Antibody Fv designs against a Streblomastix strix protein

The target was the condensin complex subunit 1 C-terminal domain-containing protein of Streblomastix strix, possibly a single domain of it.

Target sequence: MLECDGINKIFALFQQTEDEYKKNQAAVCIGRLFKSREIENRQMRSEIIAHLKTMINDPDEWNKNQSRFSLKFLAQNAVNRAEIEADGFVIPEQNAD

Starting Fv, numbered sequentially along each chain: VH: DVQLQESGPGLVKPSQSLSLTCSVTGYSKDSENRVNWIRQFPGNKLEWMGYIYDKEITDYNPSLKNRVSITRDTSKNQFFLKLNSVTAEDTARYYCTRAEDNRAYWGQGTLVTVSA VL: DIVMTQSQKFMSTSVGDRVSITCKASQNVYNFLAWYQQKPGQSPKLLIYSTSNRATGVPDRFTGSGSGTDFTLTINNMKSEDLADYFCQQTLLFPRTFGAGTKLELK

Modelled complex:
């Protein structure tokens, strides 16, 4: 399990950086690390999911695709999925184009 | 269409628990059923209390300081709110809601007065 | 928690007017902003989701705009049935939070 200093450092970067590019990459990274695993820290779960949702309509194709993948990976866990979908949010299908 | 209807006692004494039922019609009771509880105080302030998703996954407003629990009975398509150790400050109209992207469903709300 | 501020508690208006109700978030909520209408004795009704999308059945005279921290609900050609309380809600983070409301009144 990679909840050690590495994950906490990535989340700290996510929170502290003013560089949107680094913030996007950190969010995607955490989303992949928690594939099928609950993000147990409530603040991390809320902030990472919220940020990934903001990337869904980003004009950058990498941001759109990676945020979709990260949200789908997170949604394999029921607690993460509940937070993603609580207000009826639907993760876009990656092959719509 | 989805319909929600709240029910429960209108008067609760301080230090007791309030218990409310949300009855939902118009959709499947399988996975993806989700309900939020929202209350509206005198003076119109709205407060999100928490949700239940699927069978038992919940999240609660930290402002309620662990006094709240939300549960469901899938066989009757009902959801329940319990709020412990109530005071007069918990007097409000309580709503169960279901949100979707382009629609939100709200019950009519039930008034709960906390008074000695 | 994200604080939602509606600086005008009351607004006086007339039928036919263009009315703009503002909402400020204490931090960037991107486009995750909804508007609700509540008439006396009724439950809140969703008007606008994702800043600018009208909910099902909402007339064209209601429009939403803004981004980030500053949002506006505009009612064009105000009608008497539009006299109500209006609330903004951020839908980015849990707990979900609402503005305190703006009541539209006749002059």
């Amino acid at each position: 399990m990679l909840e050690c200093d590495g994950i906490n450092k990535i989340f700290a970067l996510f929170q502290q950086t003013e560089d949107e590019y680094k913030k996007n990459q950190a969010a995607v990274c955490i989303g992949r690390l928690f594939k099928s695993r609950e993000i147990e820290n409530r603040q991390m779960r809320s902030e990472i999911i919220a940020h990934l949702k903001t990337m869904i309509n980003d004009p950058d194709e990498w941001n759109k695709n990676q945020s979709r993948f990260s949200l789908k990976f997170l949604a394999q866990n029921a607690v993460n999925r509940a937070e993603i979908e609580a207000d009826g949010f639907v993760i876009p299908e990656q092959n719509a184009d | 269409d989805v319909q929600l209807q709240e029910s429960g006692p209108g008067l609760v004494k301080p230090s007791q628990s309030l218990s409310l039922t949300c009855s939902v019609t118009g959709y499947s009771k399988d996975s993806e059923n989700r309900v939020n509880w929202i209350r509206q105080f005198p003076g119109n302030k709205l407060e999100w209390m928490g949700y239940i998703y699927d069978k038992e996954i919940t999240d609660y407003n930290p402002s309620l300081k662990n006094r709240v629990s939300i549960t469901r009975d899938t066989s009757k398509n009902q959801f329940f709110l319990k709020l412990n150790s109530v005071t007069a400050e918990d007097t409000a109209r309580y709503y169960c809601t279901r949100a979707e992207d382009n629609r939100a469903y709200w019950g009519q709300g039930t008034l709960v007065t906390v008074s000695a | 928690d994200i604080v939602m501020t509606q600086s005008q508690k009351f607004m006086s208006t007339s039928v036919g007017d263009r009315v703009s109700i503002t909402c400020k978030a204490s931090q960037n909520v991107y486009n995750f902003l909804a508007w609700y209408q509540q008439k006396p004795g009724q439950s809140p009704k969703l008007l606008i989701y994702s800043t600018s999308n009208r909910a099902t059945g909402v007339p064209d005279r209601f429009t939403g705009s803004g981004s980030g921290t500053d949002f506006t609900l505009t009612i064009n050609n105000m009608k008497s049935e539009d006299l109500a309380d209006y609330f903004c809600q951020q839908t980015l983070l849990f707990p979900r939070t609402f503005g305190a409301g703006t009541k539209l009144e006749l002059k």

All structures and outcomes below are computed predictions, and none has been checked by experiment.

Design 1. Heavy Y51S was predicted to leave the binder's hold on the target much looser than that of the parent sequence, here the starting Fv. In CDR-H2, the tyrosine had packed against target A82 and A86 and hydrogen-bonded to the backbone of target E83. Serine made no lasting contact. Heavy Y53 also lost its hydrogen bond to target E85, and heavy I57 its packing on target A82. Alanines leave a shallow surface that a broad ring can cover, and serine was probably too short to reach it.

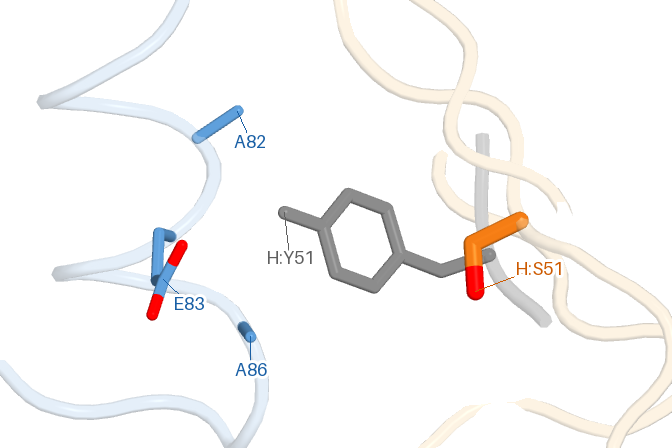
Heavy Y51S beside target A82, E83 and A86, with the old side chain in gray, the new one in orange and the target's residues in blue. Each close-up shows one of several predicted models, with close polar atoms joined by dashes; the text goes by what most predictions agree on, which may be fewer bonds.

Design 2. The heavy E100K variant engaged the target, in the model, about as strongly as the parent sequence did. This CDR-H3 glutamate had only grazed target D87 and G88, and the lysine found no stable partner, although heavy R34 gained a salt bridge to target E85. Reversing a charge near an aspartate might seem useful, but the side chain apparently lay too far out to matter. The substitution was not kept.

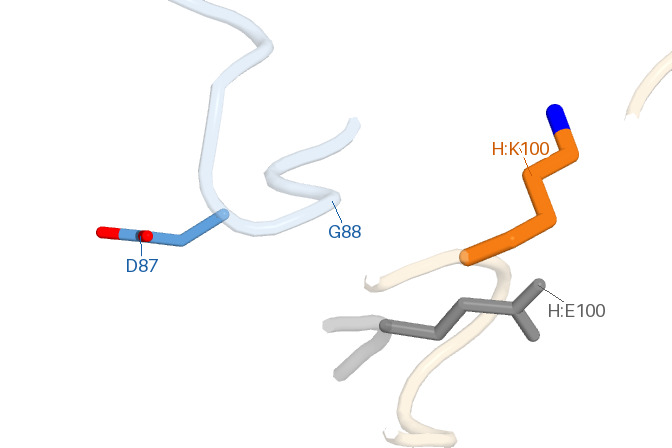
Heavy E100K with target D87 and G88.

Design 3. Heavy Y51S/light Y30H produced looser predicted binding than the parent sequence. The serine repeated the losses of design 1, including those at heavy Y53 and I57. In CDR-L1, histidine lay against target T54 just as tyrosine had. The decline was smaller than with heavy Y51S alone, so the histidine may have compensated a little, though the contacts did not show how. Neither substitution was kept.

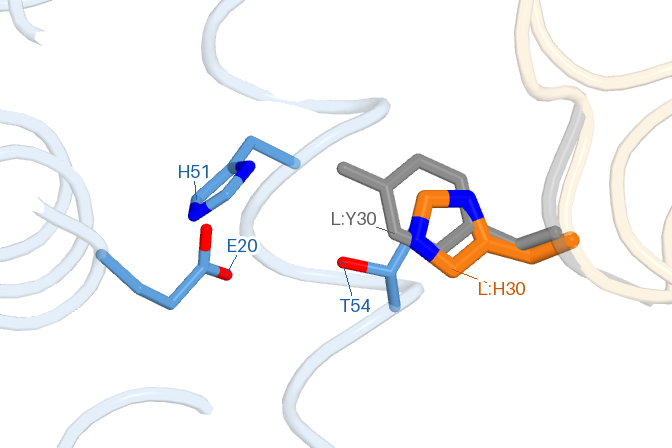
Light Y30H with target E20, H51 and T54.

Design 4. The heavy Y51G/light L93R variant was predicted to be a far worse binder than the parent sequence. Glycine gave up every contact of heavy Y51. Heavy Y53 gained packing on target A86 but lost its bond to E85, heavy R34 lost its packing on target A86, and heavy D54 came near the like-charged target E85. In CDR-L3, the leucine had touched target S46 and E47, while arginine rested against E47 alone and formed no salt bridge. Given design 1, the missing ring could have explained the decline, leaving the arginine's own effect unknown. The pair was dropped.

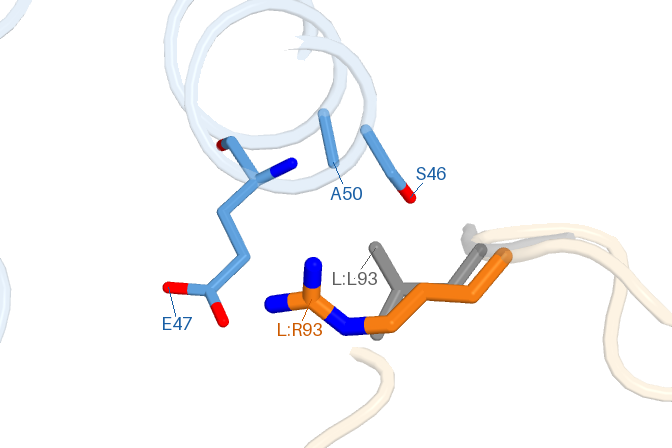
Light L93R with target S46, E47 and A50.

Design 5. The heavy I57V variant was expected to bind about as well as the parent sequence. Valine, one carbon smaller, covered the same nonpolar patch of target A78, V79 and A82 from CDR-H2. Elsewhere, heavy D101 gained a backbone-to-backbone hydrogen bond with target D87, and heavy Y51 lost its packing on target A86. Either branched side chain seemed sufficient for this patch, and the isoleucine stayed.

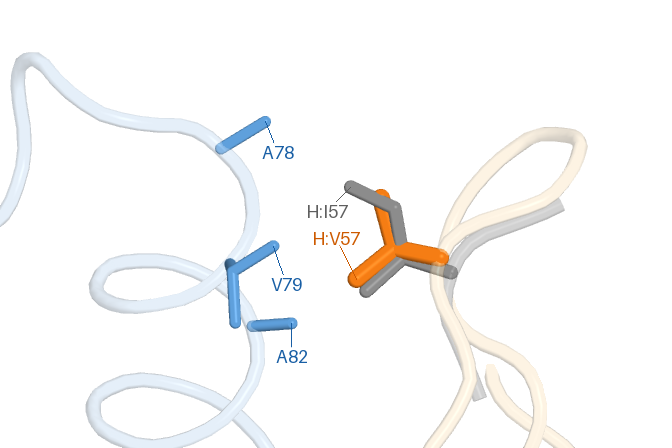
Heavy I57V with target A78, V79 and A82.

Design 6. Heavy Y53I/light L93H gave a worse predicted binder than the parent sequence. The CDR-H2 tyrosine had hydrogen-bonded to target R81 and E85 and packed on A82 and E85. Isoleucine, whose side chain cannot form hydrogen bonds, kept only A82. The histidine left target S46 and E47 and just brushed A50. Heavy R34 lost its bond to the backbone of target E85 and its packing on A86, while light F32 and L92 picked up target F89 and T54, respectively. The lost polar contacts were a plausible cause, but neither substitution was tried alone, and both were discarded.

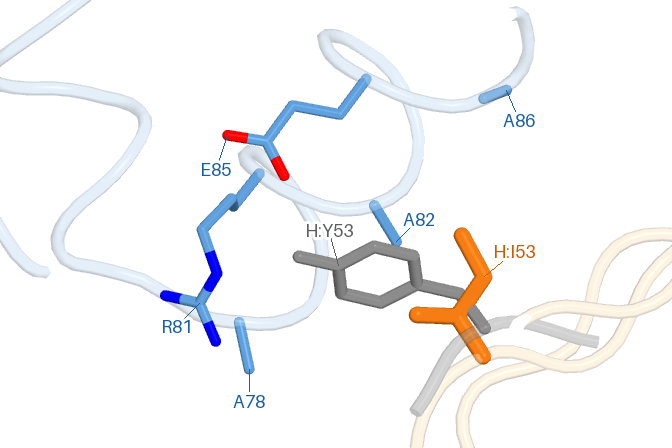
Heavy Y53I with target A78, R81, A82, E85 and A86.

Design 7. Heavy Y51L/light L93I loosened the modelled hold on the target relative to the parent sequence. Leucine at heavy 51 made only a glancing contact with target A86, without the tyrosine's A82 packing or E83 bond. The light-chain isoleucine kept target S46 but lost E47. New hydrogen bonds from the backbones of heavy Y60 and D101, to target R42 and D87 respectively, did not make up the difference. Hydrophobicity alone seemed insufficient at heavy 51, although the light substitution may have shared the cost. Neither was kept.

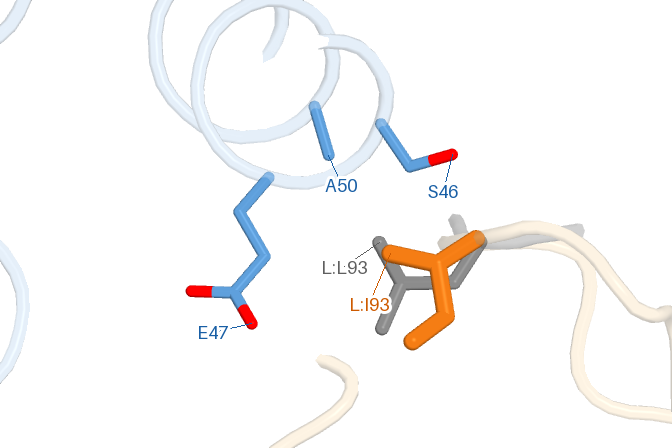
Light L93I with target S46, E47 and A50.

Design 8. The heavy Y51T/light F32M variant was predicted to engage the target far less strongly than the parent sequence did. It could not be placed reliably on the target, so its contacts could not be read. Two rings had gone at once: heavy Y51 from the helix face around target A82, and light F32, in CDR-L1, from target K53 and T54. A short threonine and a flexible methionine may have been poor replacements for those flat surfaces, but their effects could not be separated. The parent sequence stood.

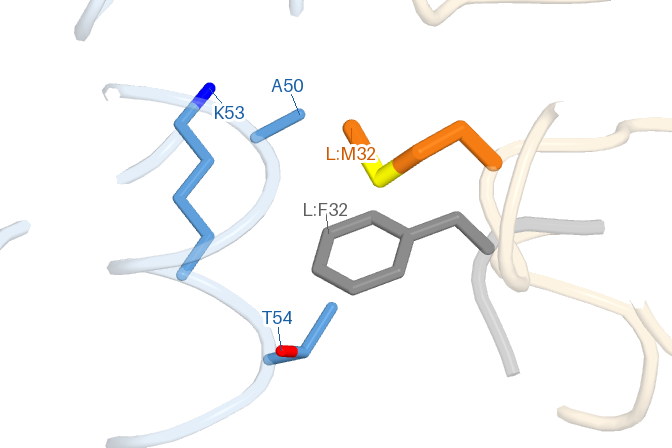
Light F32M with target A50, K53 and T54.

Design 9. Heavy V35W/A99V produced tighter predicted binding than the parent sequence. Position 35, in CDR-H1, had no persistent target contact as either valine or tryptophan. In CDR-H3, valine packed on target D87 as alanine had, so the contacts did not explain the gain. Valine may have filled the space beside D87 more fully, or tryptophan may have altered how the heavy-chain loops were supported. Both substitutions were carried into the new parent sequence.

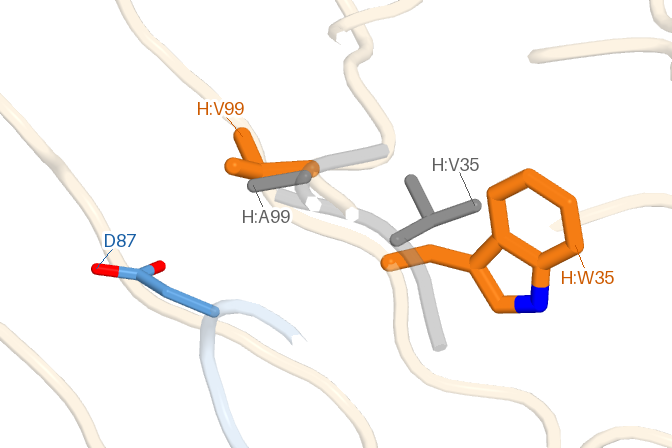
Heavy V35W/A99V with target D87.

Design 10. The heavy Y51F variant was modelled as a worse binder than the new parent sequence. Phenylalanine lacks only tyrosine's hydroxyl, and it still packed on target A82, but the bond to the backbone of E83 and the packing on A86 were gone. The decline was milder than with serine alone, which suggested that the ring did part of the work and the hydroxyl added to it. The tyrosine was retained.

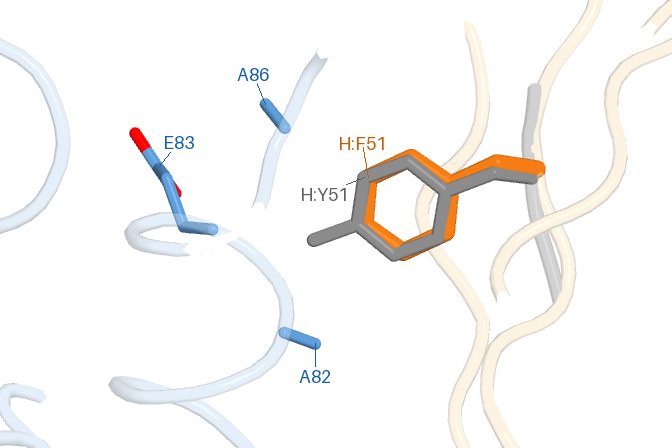
Heavy Y51F with target A82, E83 and A86.

Design 11. The heavy Y51L/V99E variant was expected to bind far less tightly than the parent sequence. No dependable binding geometry emerged. Leucine again displaced the tyrosine that had covered target A82 and A86, and glutamate put a negative charge where valine had packed against target D87. Repulsion between the two acids may explain why this design fell further than design 7, though the two also differed elsewhere. Both substitutions were dropped.

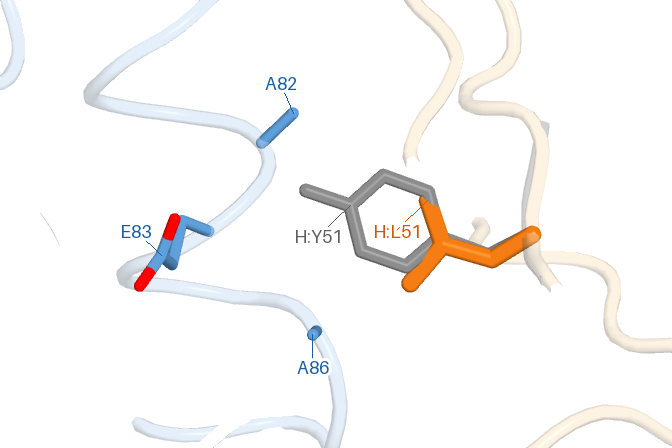
Heavy Y51L, with the variant laid onto the earlier design's pose, beside target A82, E83 and A86.

Design 12. Heavy D59L/light F32D gave a far worse predicted binder than the parent sequence. The model again settled on no convincing complex. In CDR-H2, heavy D59 had formed a salt bridge with target R42 while lying near the like-charged E83, so leucine removed an attraction along with a possible repulsion. Aspartate at light 32 could in principle have paired with target K53, but it sacrificed the ring that had packed on K53 and T54. Either change could have been responsible, and neither was kept.

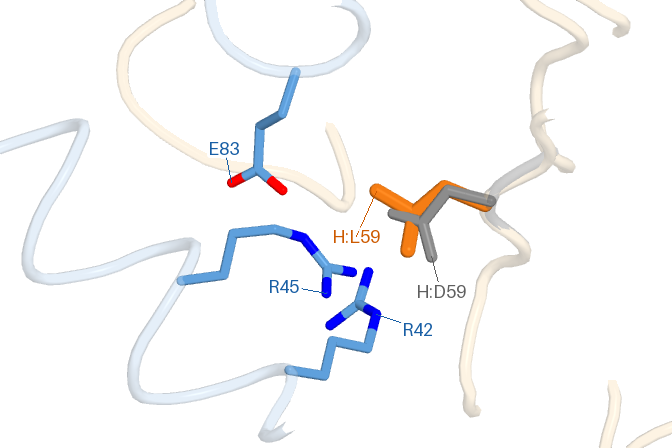
Heavy D59L, with the variant overlaid on the earlier design's pose, beside target R42, R45 and E83.

Design 13. Heavy R34H tightened the predicted hold on the target relative to the parent sequence. The CDR-H1 arginine had bonded to the backbone of target E85 and packed on A86. Histidine bonded instead to the backbone of target A82 and packed against A82, E85 and A86. A compact polar ring probably fitted the end of this helix better than a long, flexible chain. Heavy Y51 lost its bond to target E83 and its packing on A86, so those contacts appeared dispensable with the histidine present. The substitution was carried forward.

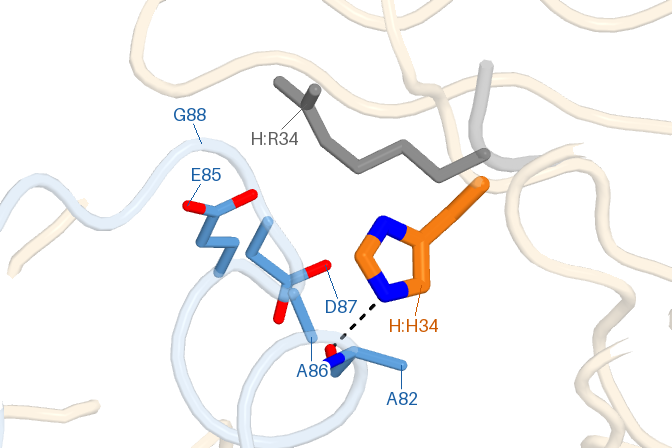
Heavy R34H with target A82, E85, A86, D87 and G88.

Design 14. The light Y30G/L93R variant engaged the target more strongly in the model than the parent sequence did. Glycine gave up the tyrosine's packing on target T54. Light L93 had by now been resting on target S46 and A50, and arginine kept A50 while hydrogen-bonding to S46. Light L92 gained packing on target K53 and T54, and light F32 on F89. Heavy H34 and Y53 lost their packing and hydrogen bond, respectively, with target E85. Removing the bulky tyrosine may have let the light chain settle closer, or the arginine's bond may have helped. That bond had been absent in design 4, which lacked the heavy Y51 ring. Both substitutions were carried forward.

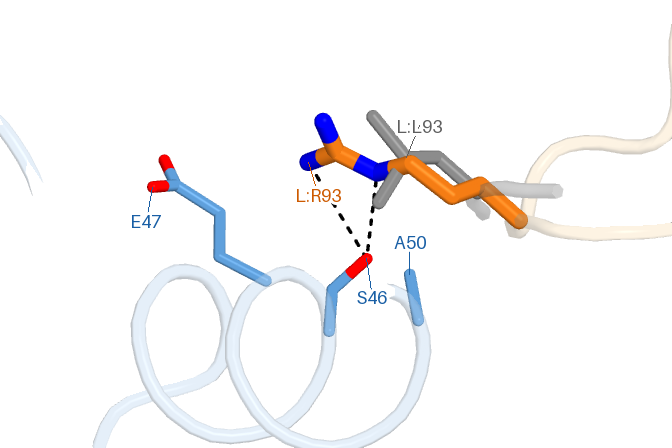
Light L93R with target S46, E47 and A50.

Design 15. Heavy Y51H/light T91S produced looser predicted binding than the parent sequence. Histidine lost the tyrosine's packing on target A82 and only skimmed A86. In CDR-L3, serine packed on target D87, which threonine had hardly reached. Heavy H34 regained target E85, but heavy P62 lost its packing on target R42, heavy D101 lost its backbone bond with target D87, and light R96 came close to the like-charged target K53. The result fitted a need for a larger ring at heavy 51, though the serine's share was unknown. The pair was not kept.

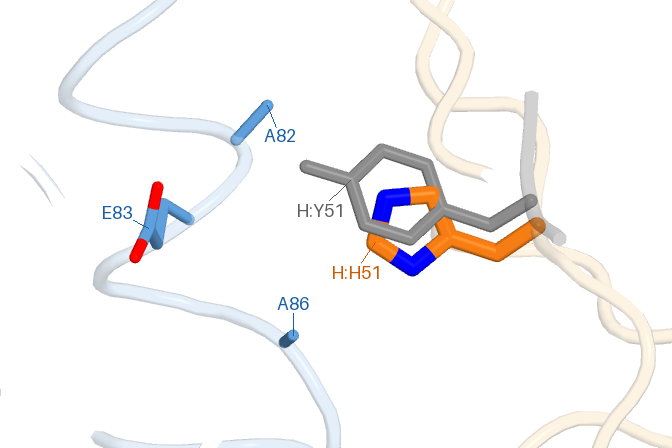
Heavy Y51H with target A82, E83 and A86.

The best design overall was design 14, carrying heavy R34H/V35W/A99V and light Y30G/L93R. It was predicted to bind far better than the starting Fv, with a confidently modelled interface.

Final Fv: VH: DVQLQESGPGLVKPSQSLSLTCSVTGYSKDSENHWNWIRQFPGNKLEWMGYIYDKEITDYNPSLKNRVSITRDTSKNQFFLKLNSVTAEDTARYYCTRVEDNRAYWGQGTLVTVSA VL: DIVMTQSQKFMSTSVGDRVSITCKASQNVGNFLAWYQQKPGQSPKLLIYSTSNRATGVPDRFTGSGSGTDFTLTINNMKSEDLADYFCQQTLRFPRTFGAGTKLELK

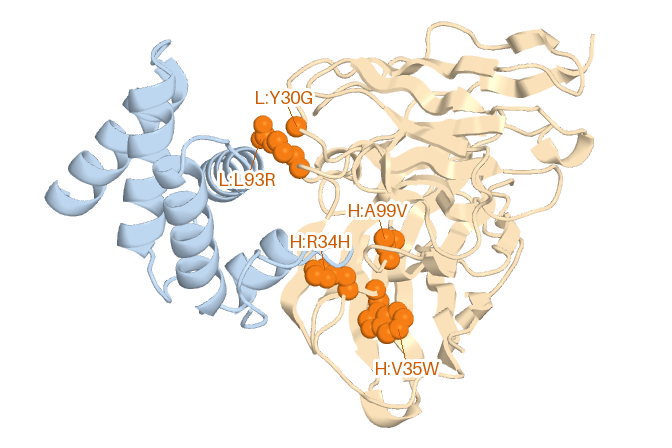
The whole final complex, with the target in pale blue, the binder in pale orange and the side chains that differ from the start as orange spheres.

The predictions favored rings against the target helix around A82 and A86. Tyrosine at heavy 51 had the strongest support, since every design that replaced it fared worse, and histidine at heavy 34 was the only substitution to help on its own. Beside them, heavy Y53 supplied a hydrogen bond to target R81, and either isoleucine or valine at heavy 57 covered target A78 and V79.

Around that center, the final model paired opposite charges: heavy E32 with target R81, heavy D59 with target R42, and light R96 with target D87. Heavy V99 and the backbone of heavy D101 also met target D87. On the light chain, nonpolar F32 and L92 spread over target A50, K53, T54 and F89, while F94 covered target E83 and A86. Heavy W35 with V99, and light G30 with R93, were favored only as pairs.

The models argued most clearly against small or aliphatic residues at heavy 51. On the weaker evidence of paired substitutions, they also disfavored an acid at heavy 99, loss of the hydrogen-bonding ring at heavy 53, and removal of the heavy D59 salt bridge or the light F32 ring.